# Shaping a minibinder for YcnE

The target is YcnE, a putative monooxygenase. The binding site spans a helical surface and neighbouring strands and loops.

Target sequence: MVTLIARLPIVEGRMDEALAAFKALMPEVAKEEGTVLYSLNVEKGNPNTLVVVEQYRDKESLKFHSSTPYLKEFFEKSASFTSGKTEIVIMEEISGV

Starting binder, 63 residues: DRAREVVEEVLENEPNDEEIKERMKGLDPNDPEDLQIWFLLQLILQTPKSPEEIREIVDFFFN

Folding the sequences together gives this model.
């Protein structure tokens, strides 16, 4: 599987905007056949940092997710509530349970 | 593959953030290949990684 982590630094006081944007995005992501996991988290020790942990069955599943209009809309909205660049790490899974 | 060609051209020319943003505005949101280009350009724009690291991610995406 393909694992992706996205770390979003959120502007202090705009967490509600960020959470609302994810509430609009996540139901569309849930319809994606090849998306196995899409988990929204807050980073311990960094209360203004949201972390999304994502898993896709294969590269084609990630390509599908990446080519959707609702993901583009989310990234466009994110300019209003992120305080810096979003860090994205893409990984190939070696082993999982 | 038009998406690979566009993204690799961007990586070779090392444009500033404003040039990348302008290129993204010309993309058609109804074309899945243009949305894929948009995502990869957004990744380049957002990620604090070296050009080599970004190229490895792009190569992974297309190979």
């Amino acid at each position: 599987m393909v694992t992706l982590i996205a770390r979003l630094p959120i502007v202090e006081g705009r967490m509600d905007e960020a959470l609302a944007a994810f509430k609009a995005l996540m139901p569309e992501v849930a319809k994606e056949e090849g998306t196995v996991l899409y988990s929204l988290n807050v980073e311990k020790g960094n209360p203004n940092t949201l972390v999304v942990v994502e898993q896709y069955r294969d590269k084609e599943s990630l390509k599908f997710h990446s080519s959707t209009p609702y993901l583009k809309e989310f990234f466009e909205k994110s300019a209003s509530f992120t305080s810096g660049k979003t860090e994205i790490v893409i990984m190939e899974e070696i082993s999982g349970v | 593959d038009r998406a690979r060609e566009v993204v690799e051209e961007v990586l070779e020319n090392e444009p500033n953030d404003e040039e990348i943003k302008e290129r993204m505005k010309g993309l058609d949101p109804n074309d899945p290949e243009d949305l894929q280009i948009w995502f990869l350009l957004q990744l380049i724009l957002q990620t604090p990684k070296s050009p080599e690291e970004i190229r490895e991610i792009v190569d992974f995406f297309f190979n």

Every structure and binding outcome here is computed rather than measured. Each step mutates the template, the best design so far. Positions refer to the binder, while names such as K63 refer to the target unless marked otherwise.

## Step 1

Suppose L to G at position 35 and Q to I at position 36 are present. The leucine rests against S67, T68, P69 and K72; the glutamine grazes K63, S66 and S67. Would the binder be poorer?

No, it is predicted to be about as good, so the template stays. Glycine gives up that packing while isoleucine meets K63, perhaps compensating.

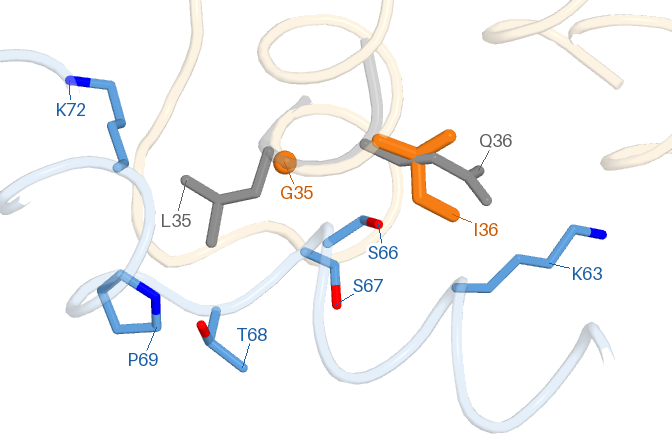
L to G at position 35 and Q to I at position 36 near K63 and P69, with old side chains gray, new ones orange and target residues blue. The close-ups each come from a single predicted structure, whose polar contacts are dashed; some don't hold up in repeat predictions, and the text doesn't count them.

## Step 2

Briefly, what do L to G at position 35 and Q to L at position 36, replacing the same contacts, do to binding?

Little, by prediction. Both new residues only skim the target, though binder Q46 gains a possibly offsetting hydrogen bond to T86.

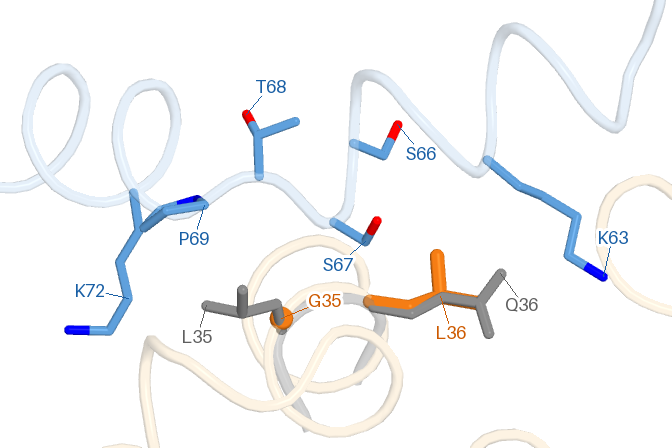
L to G at position 35 and Q to L at position 36 near K63 and S67.

## Step 3

Do I to V at position 54, off the interface, and F to W at position 60, against V2, K59, I90 and E92, undermine the template?

No, predicted binding keeps pace. The larger ring reaches L62 and hydrogen-bonds to E92, without evident benefit here.

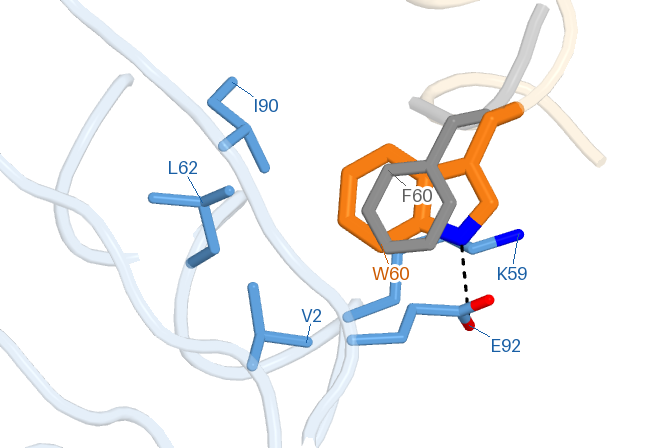
F to W at position 60 among V2, L62 and E92.

## Step 4

If E to D at position 33 and P to D at position 48, neither in steady contact, accompany F to W at position 60 beside I90, would binding remain the same?

Yes, roughly, as modelled. Tryptophan repeats its added contacts, aspartate 48 brushes K85, and binder T47 gains a backbone hydrogen bond there. Extra contacts need not bring improvement.

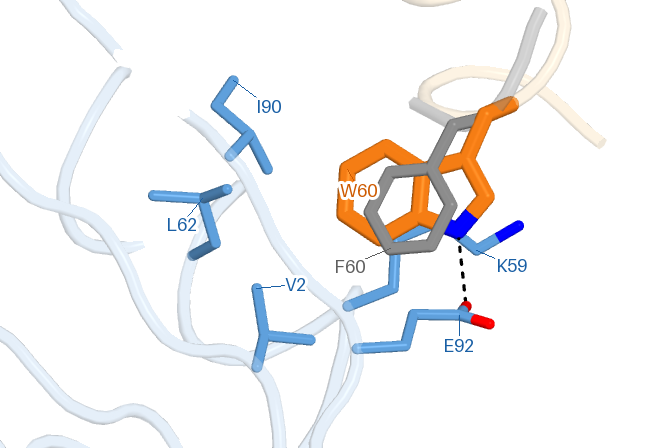
F to W at position 60 beside K59, I90 and E92.

## Step 5

Should we expect L to V at position 35, against S67 through P69 and K72, and F to N at position 62, grazing K63, to leave binding intact or change it?

Change it, for the worse, in the prediction. No reliable bound arrangement emerges. Both replacements tend to suit helices less well, which may contribute.

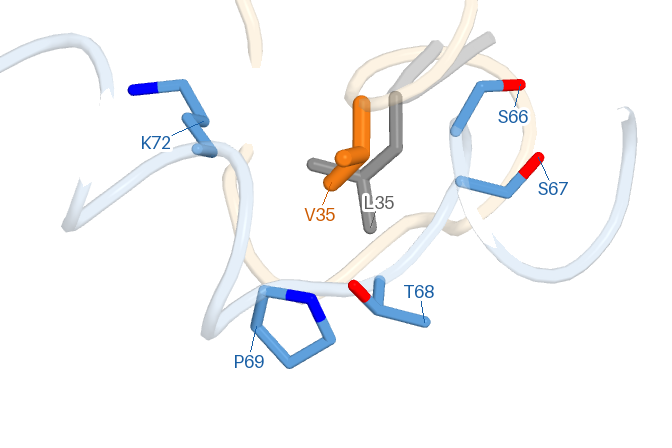
L to V at position 35 near S67, P69 and K72.

## Step 6

Suppose we have L to G at position 35, on the P69 patch, and Q to M at position 42, against F75. Would the binder be poorer?

No, predicted binding is about as good. Methionine keeps the F75 contact, binder F39 loses it, and glycine sheds packing. The contacts do not explain this tolerance.

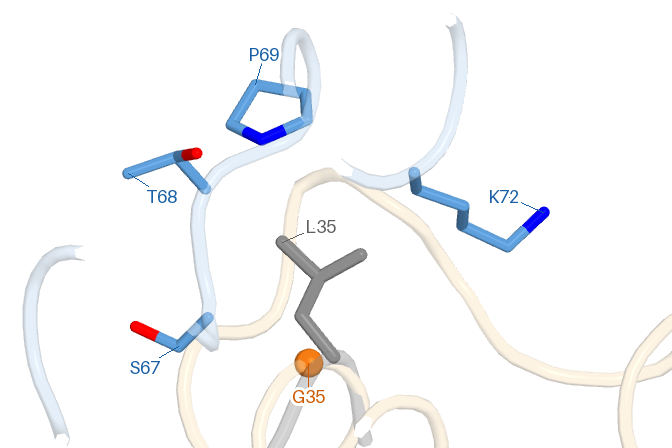
L to G at position 35 near T68, P69 and K72.

## Step 7

Briefly, how do D to E at position 17, salt-bridged to K85, and L to K at position 43, grazing I88, affect binding?

They are predicted to impair it, leaving the binder's placement uncertain. Lysine may put a charge on an oily surface, or the longer acid may misplace the salt bridge.

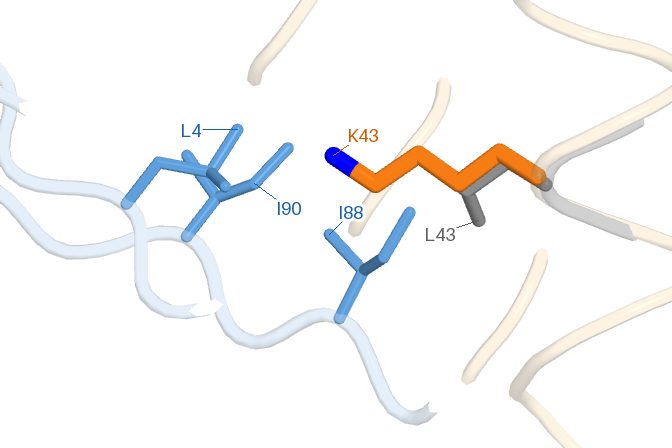
L to K at position 43, overlaid on the earlier pose, near L4, I88 and I90.

## Step 8

Do Q to L at position 36, skimming K63, S66 and S67, and P to T at position 48, without steady contact, undermine the template?

No, they build on it in the model, making a new template. Leucine leans on K63 and threonine on K85, plausibly using the lysines' hydrocarbon stems. Binder T47 gains a backbone hydrogen bond to K85.

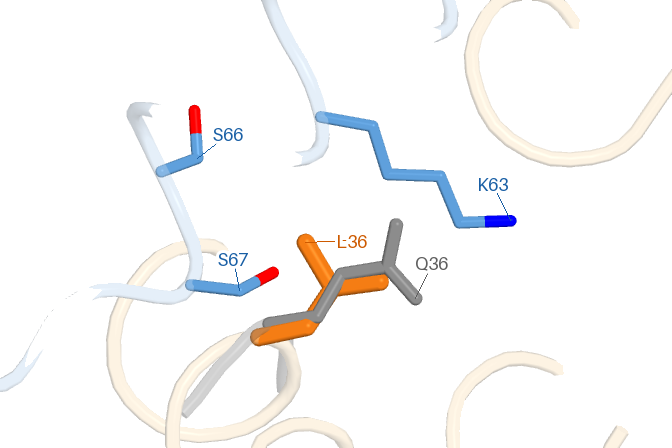
Q to L at position 36 near K63, S66 and S67.

## Step 9

If the only differences are L to G at position 35 (on the P69 patch), Q to M at position 42 (on F75) and F to W at position 60 (on V2 and K59), would binding remain the same?

Yes, approximately, by prediction. Tryptophan's broader contacts may be offset by packing lost at positions 35, 39 and 61.

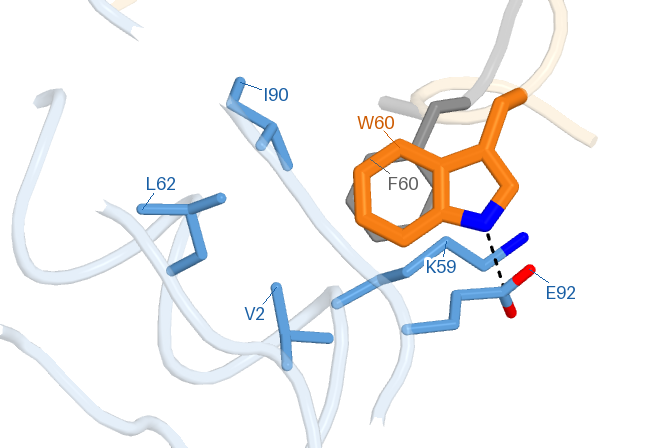
F to W at position 60 among V2, K59 and L62.

## Step 10

Should we expect F to M at position 61, against L62, K63 and S66, to leave binding intact or change it?

Change it, for the better, as computed, and the mutation is kept. Methionine retains L62 and K63, adding a backbone hydrogen bond to K63. Its flexibility may let the binder settle, since binder T48 now pairs backbones with T86.

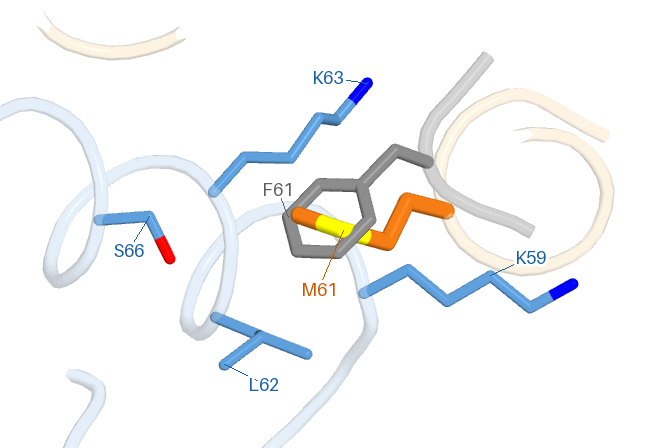
F to M at position 61 near L62, K63 and S66.

## Step 11

Suppose P to S at position 29, without steady contact, joins Q to M at position 42, against F75. Would the binder be poorer?

No, it is predicted to be better, and both enter the template. Serine hydrogen-bonds to K72, while methionine offers F75 a nonpolar partner. Either could contribute.

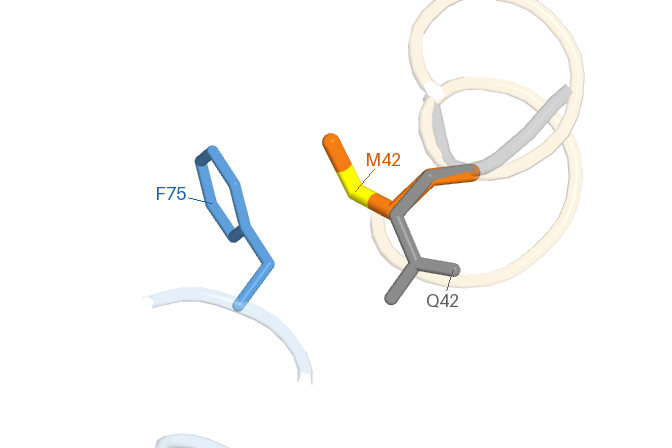
Q to M at position 42 beside F75.

## Step 12

Briefly, what do L to T at position 45, brushing K85, and F to W at position 60, against V2, K59, I90 and E92, do to binding?

They improve predicted binding, and both are kept. Threonine still only brushes K85; tryptophan adds L62 and the E92 hydrogen bond. Earlier tryptophan variants merely kept pace, so threonine or the changed template may matter.

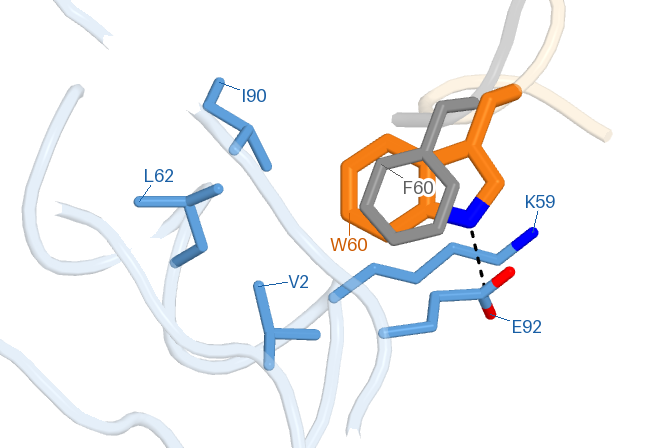
F to W at position 60 near L62, I90 and E92.

## Step 13

Do L to V at position 36 (grazing K63, S66 and S67), F to Y at position 39 (on S66 and L71) and W to S at position 60 (on the I90 patch) undermine the template?

Yes, severely, by prediction, and no dependable pose remains. Losing the large ring is a plausible cause, though the mutations cannot be separated.

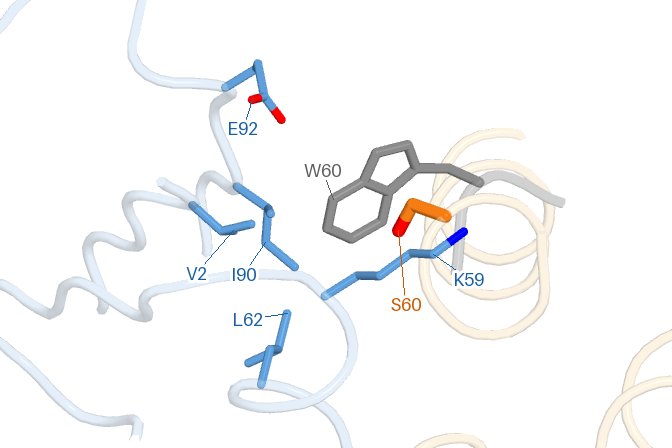
W to S at position 60 among V2, L62 and I90.

## Step 14

If F to H at position 39, against S66 and L71, and M to D at position 61, against K63, are the only differences, would binding remain the same?

No, predicted binding drops sharply. Histidine hydrogen-bonds to S66 but leaves L71, and aspartate loses steady contact. Polar groups apparently replace this nonpolar packing poorly.

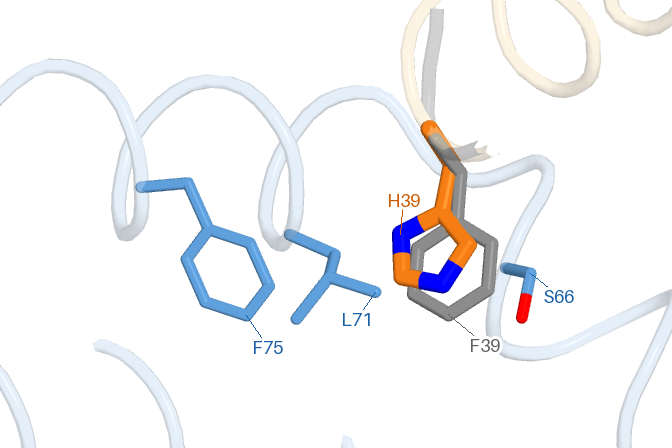
F to H at position 39 near S66, L71 and F75.

## Step 15

Take L to Q at position 36 (grazing K63, S66 and S67), Q to K at position 46 (backbone-paired with T86) and T to D at position 48 (likewise paired, and against K85). Should we expect binding to stay intact or change?

Change, much for the worse, in the model. Glutamine hydrogen-bonds to S66 and S67, and lysine keeps its pairing. Aspartate loses both pairing and packing, a likely cost.

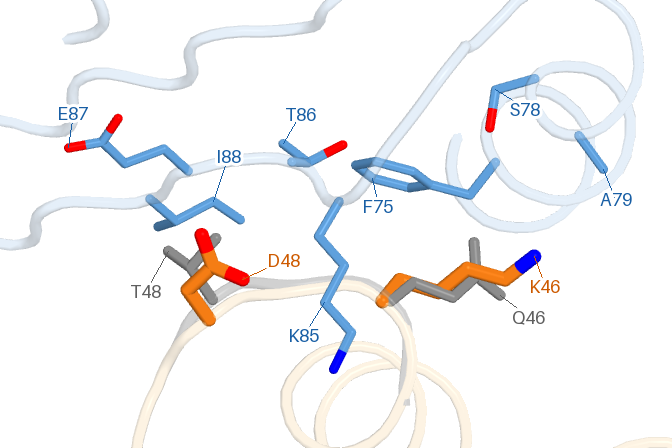
Q to K at position 46 and T to D at position 48 near K85, T86 and E87.

## Step 16

Suppose L to A at position 35, on the P69 patch, accompanies K to H at position 49, hydrogen-bonded to the I88 backbone. Would the binder be poorer?

Yes, far poorer, by prediction. Histidine keeps that bond, but alanine holds only S67, and binder S29 loses its bond to K72. Glycine at 35 was tolerated in earlier combinations, so size alone is an incomplete explanation.

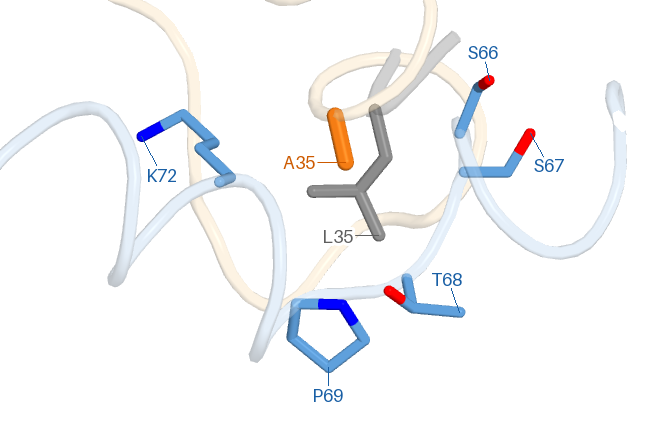
L to A at position 35 near S67, P69 and K72.

## Step 17

Briefly, how do E to L at position 8, K to L at position 49 and D to N at position 59 affect binding? Only the lysine has a steady contact, with the I88 backbone.

They improve it, as computed, and all join the template. Leucine 49 lies against I88, a hydrophobic match that may outweigh the lost hydrogen bond, though the others could act indirectly.

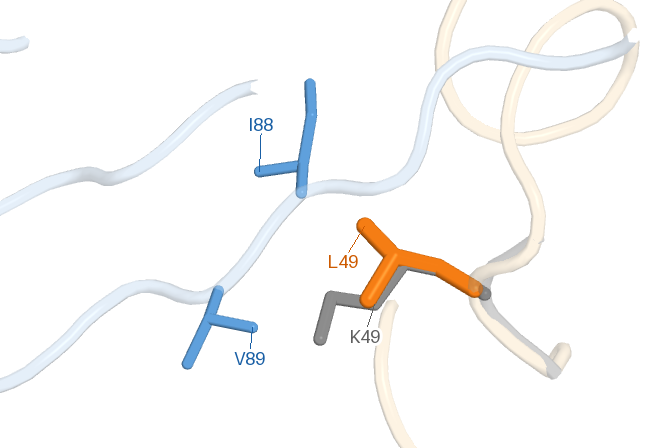
K to L at position 49 near I88 and V89.

## Step 18

Do D to N at position 28 and N to D at position 30, neither in steady contact, undermine the template?

No, predicted binding keeps pace, probably because both loop residues remain off the interface. The template stays.

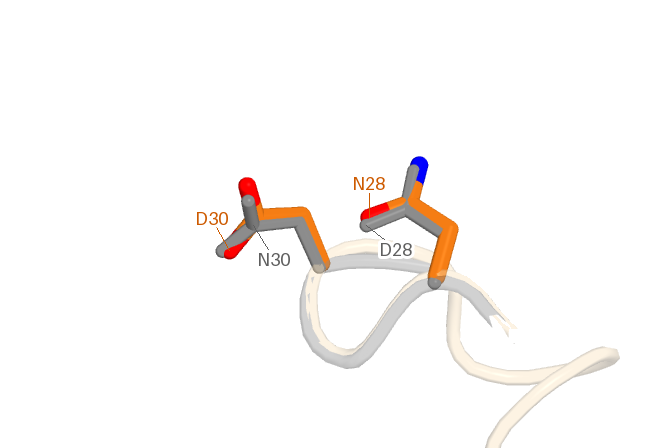
D to N at position 28 and N to D at position 30, with no target residue close enough to draw.

## Step 19

If the only differences are S to V at position 29 (hydrogen-bonded to K72), P to T at position 32 (grazing S67) and W to E at position 60 (on the I90 patch), would binding remain the same?

No, predicted binding falls steeply. Valine loses the hydrogen bond, threonine still grazes S67, and glutamate merely brushes K59. Lost ring packing and repulsion from E92 may both contribute.

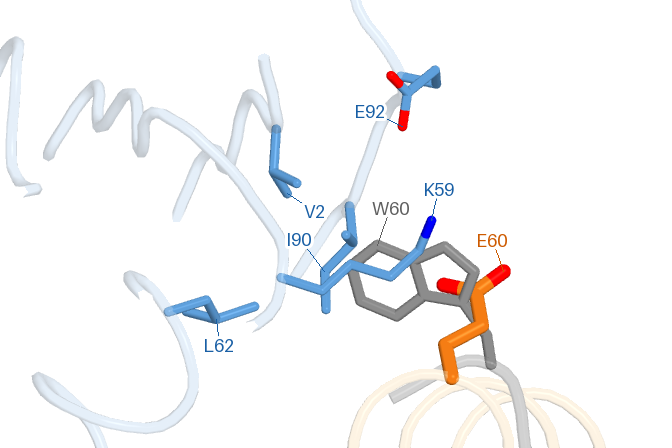
W to E at position 60 near K59, I90 and E92.

## What the target wants

The best design comes from step 17, carries the mutations of steps 8, 10, 11 and 12 too, and is predicted to bind far better than the start.

Final sequence: DRAREVVLEVLENEPNDEEIKERMKGLDSNDPEDLLIWFLLMLITQTTLSPEEIREIVNWMFN

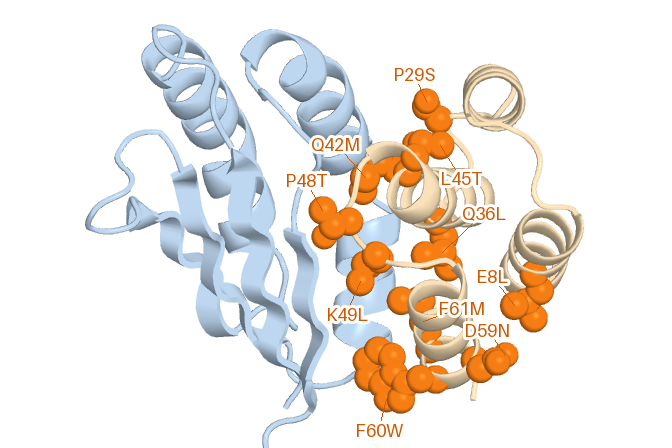
The final complex, with the target pale blue, the binder pale orange and changed side chains as orange spheres.

The predictions favor nonpolar side chains along the target's helices: binder L35 on the P69 patch, L36 and M61 against target K63, binder W38 and M42 against target F75, and binder F39 against target L71. Position 60 suits a large aromatic covering V2, K59 and I90. Only the methionine at 61 shows its benefit in isolation.

They also favor backbone pairing with T86 at positions 46 and 48, threonine at 48 beside K85, leucine at 49 against I88, and serine at 29 bonding to K72.

Combinations that put small or charged residues at 60, polar ones at 39 and 61, or aspartate at an already paired position 48 are predicted to fare much worse, and are best avoided even when they add hydrogen bonds.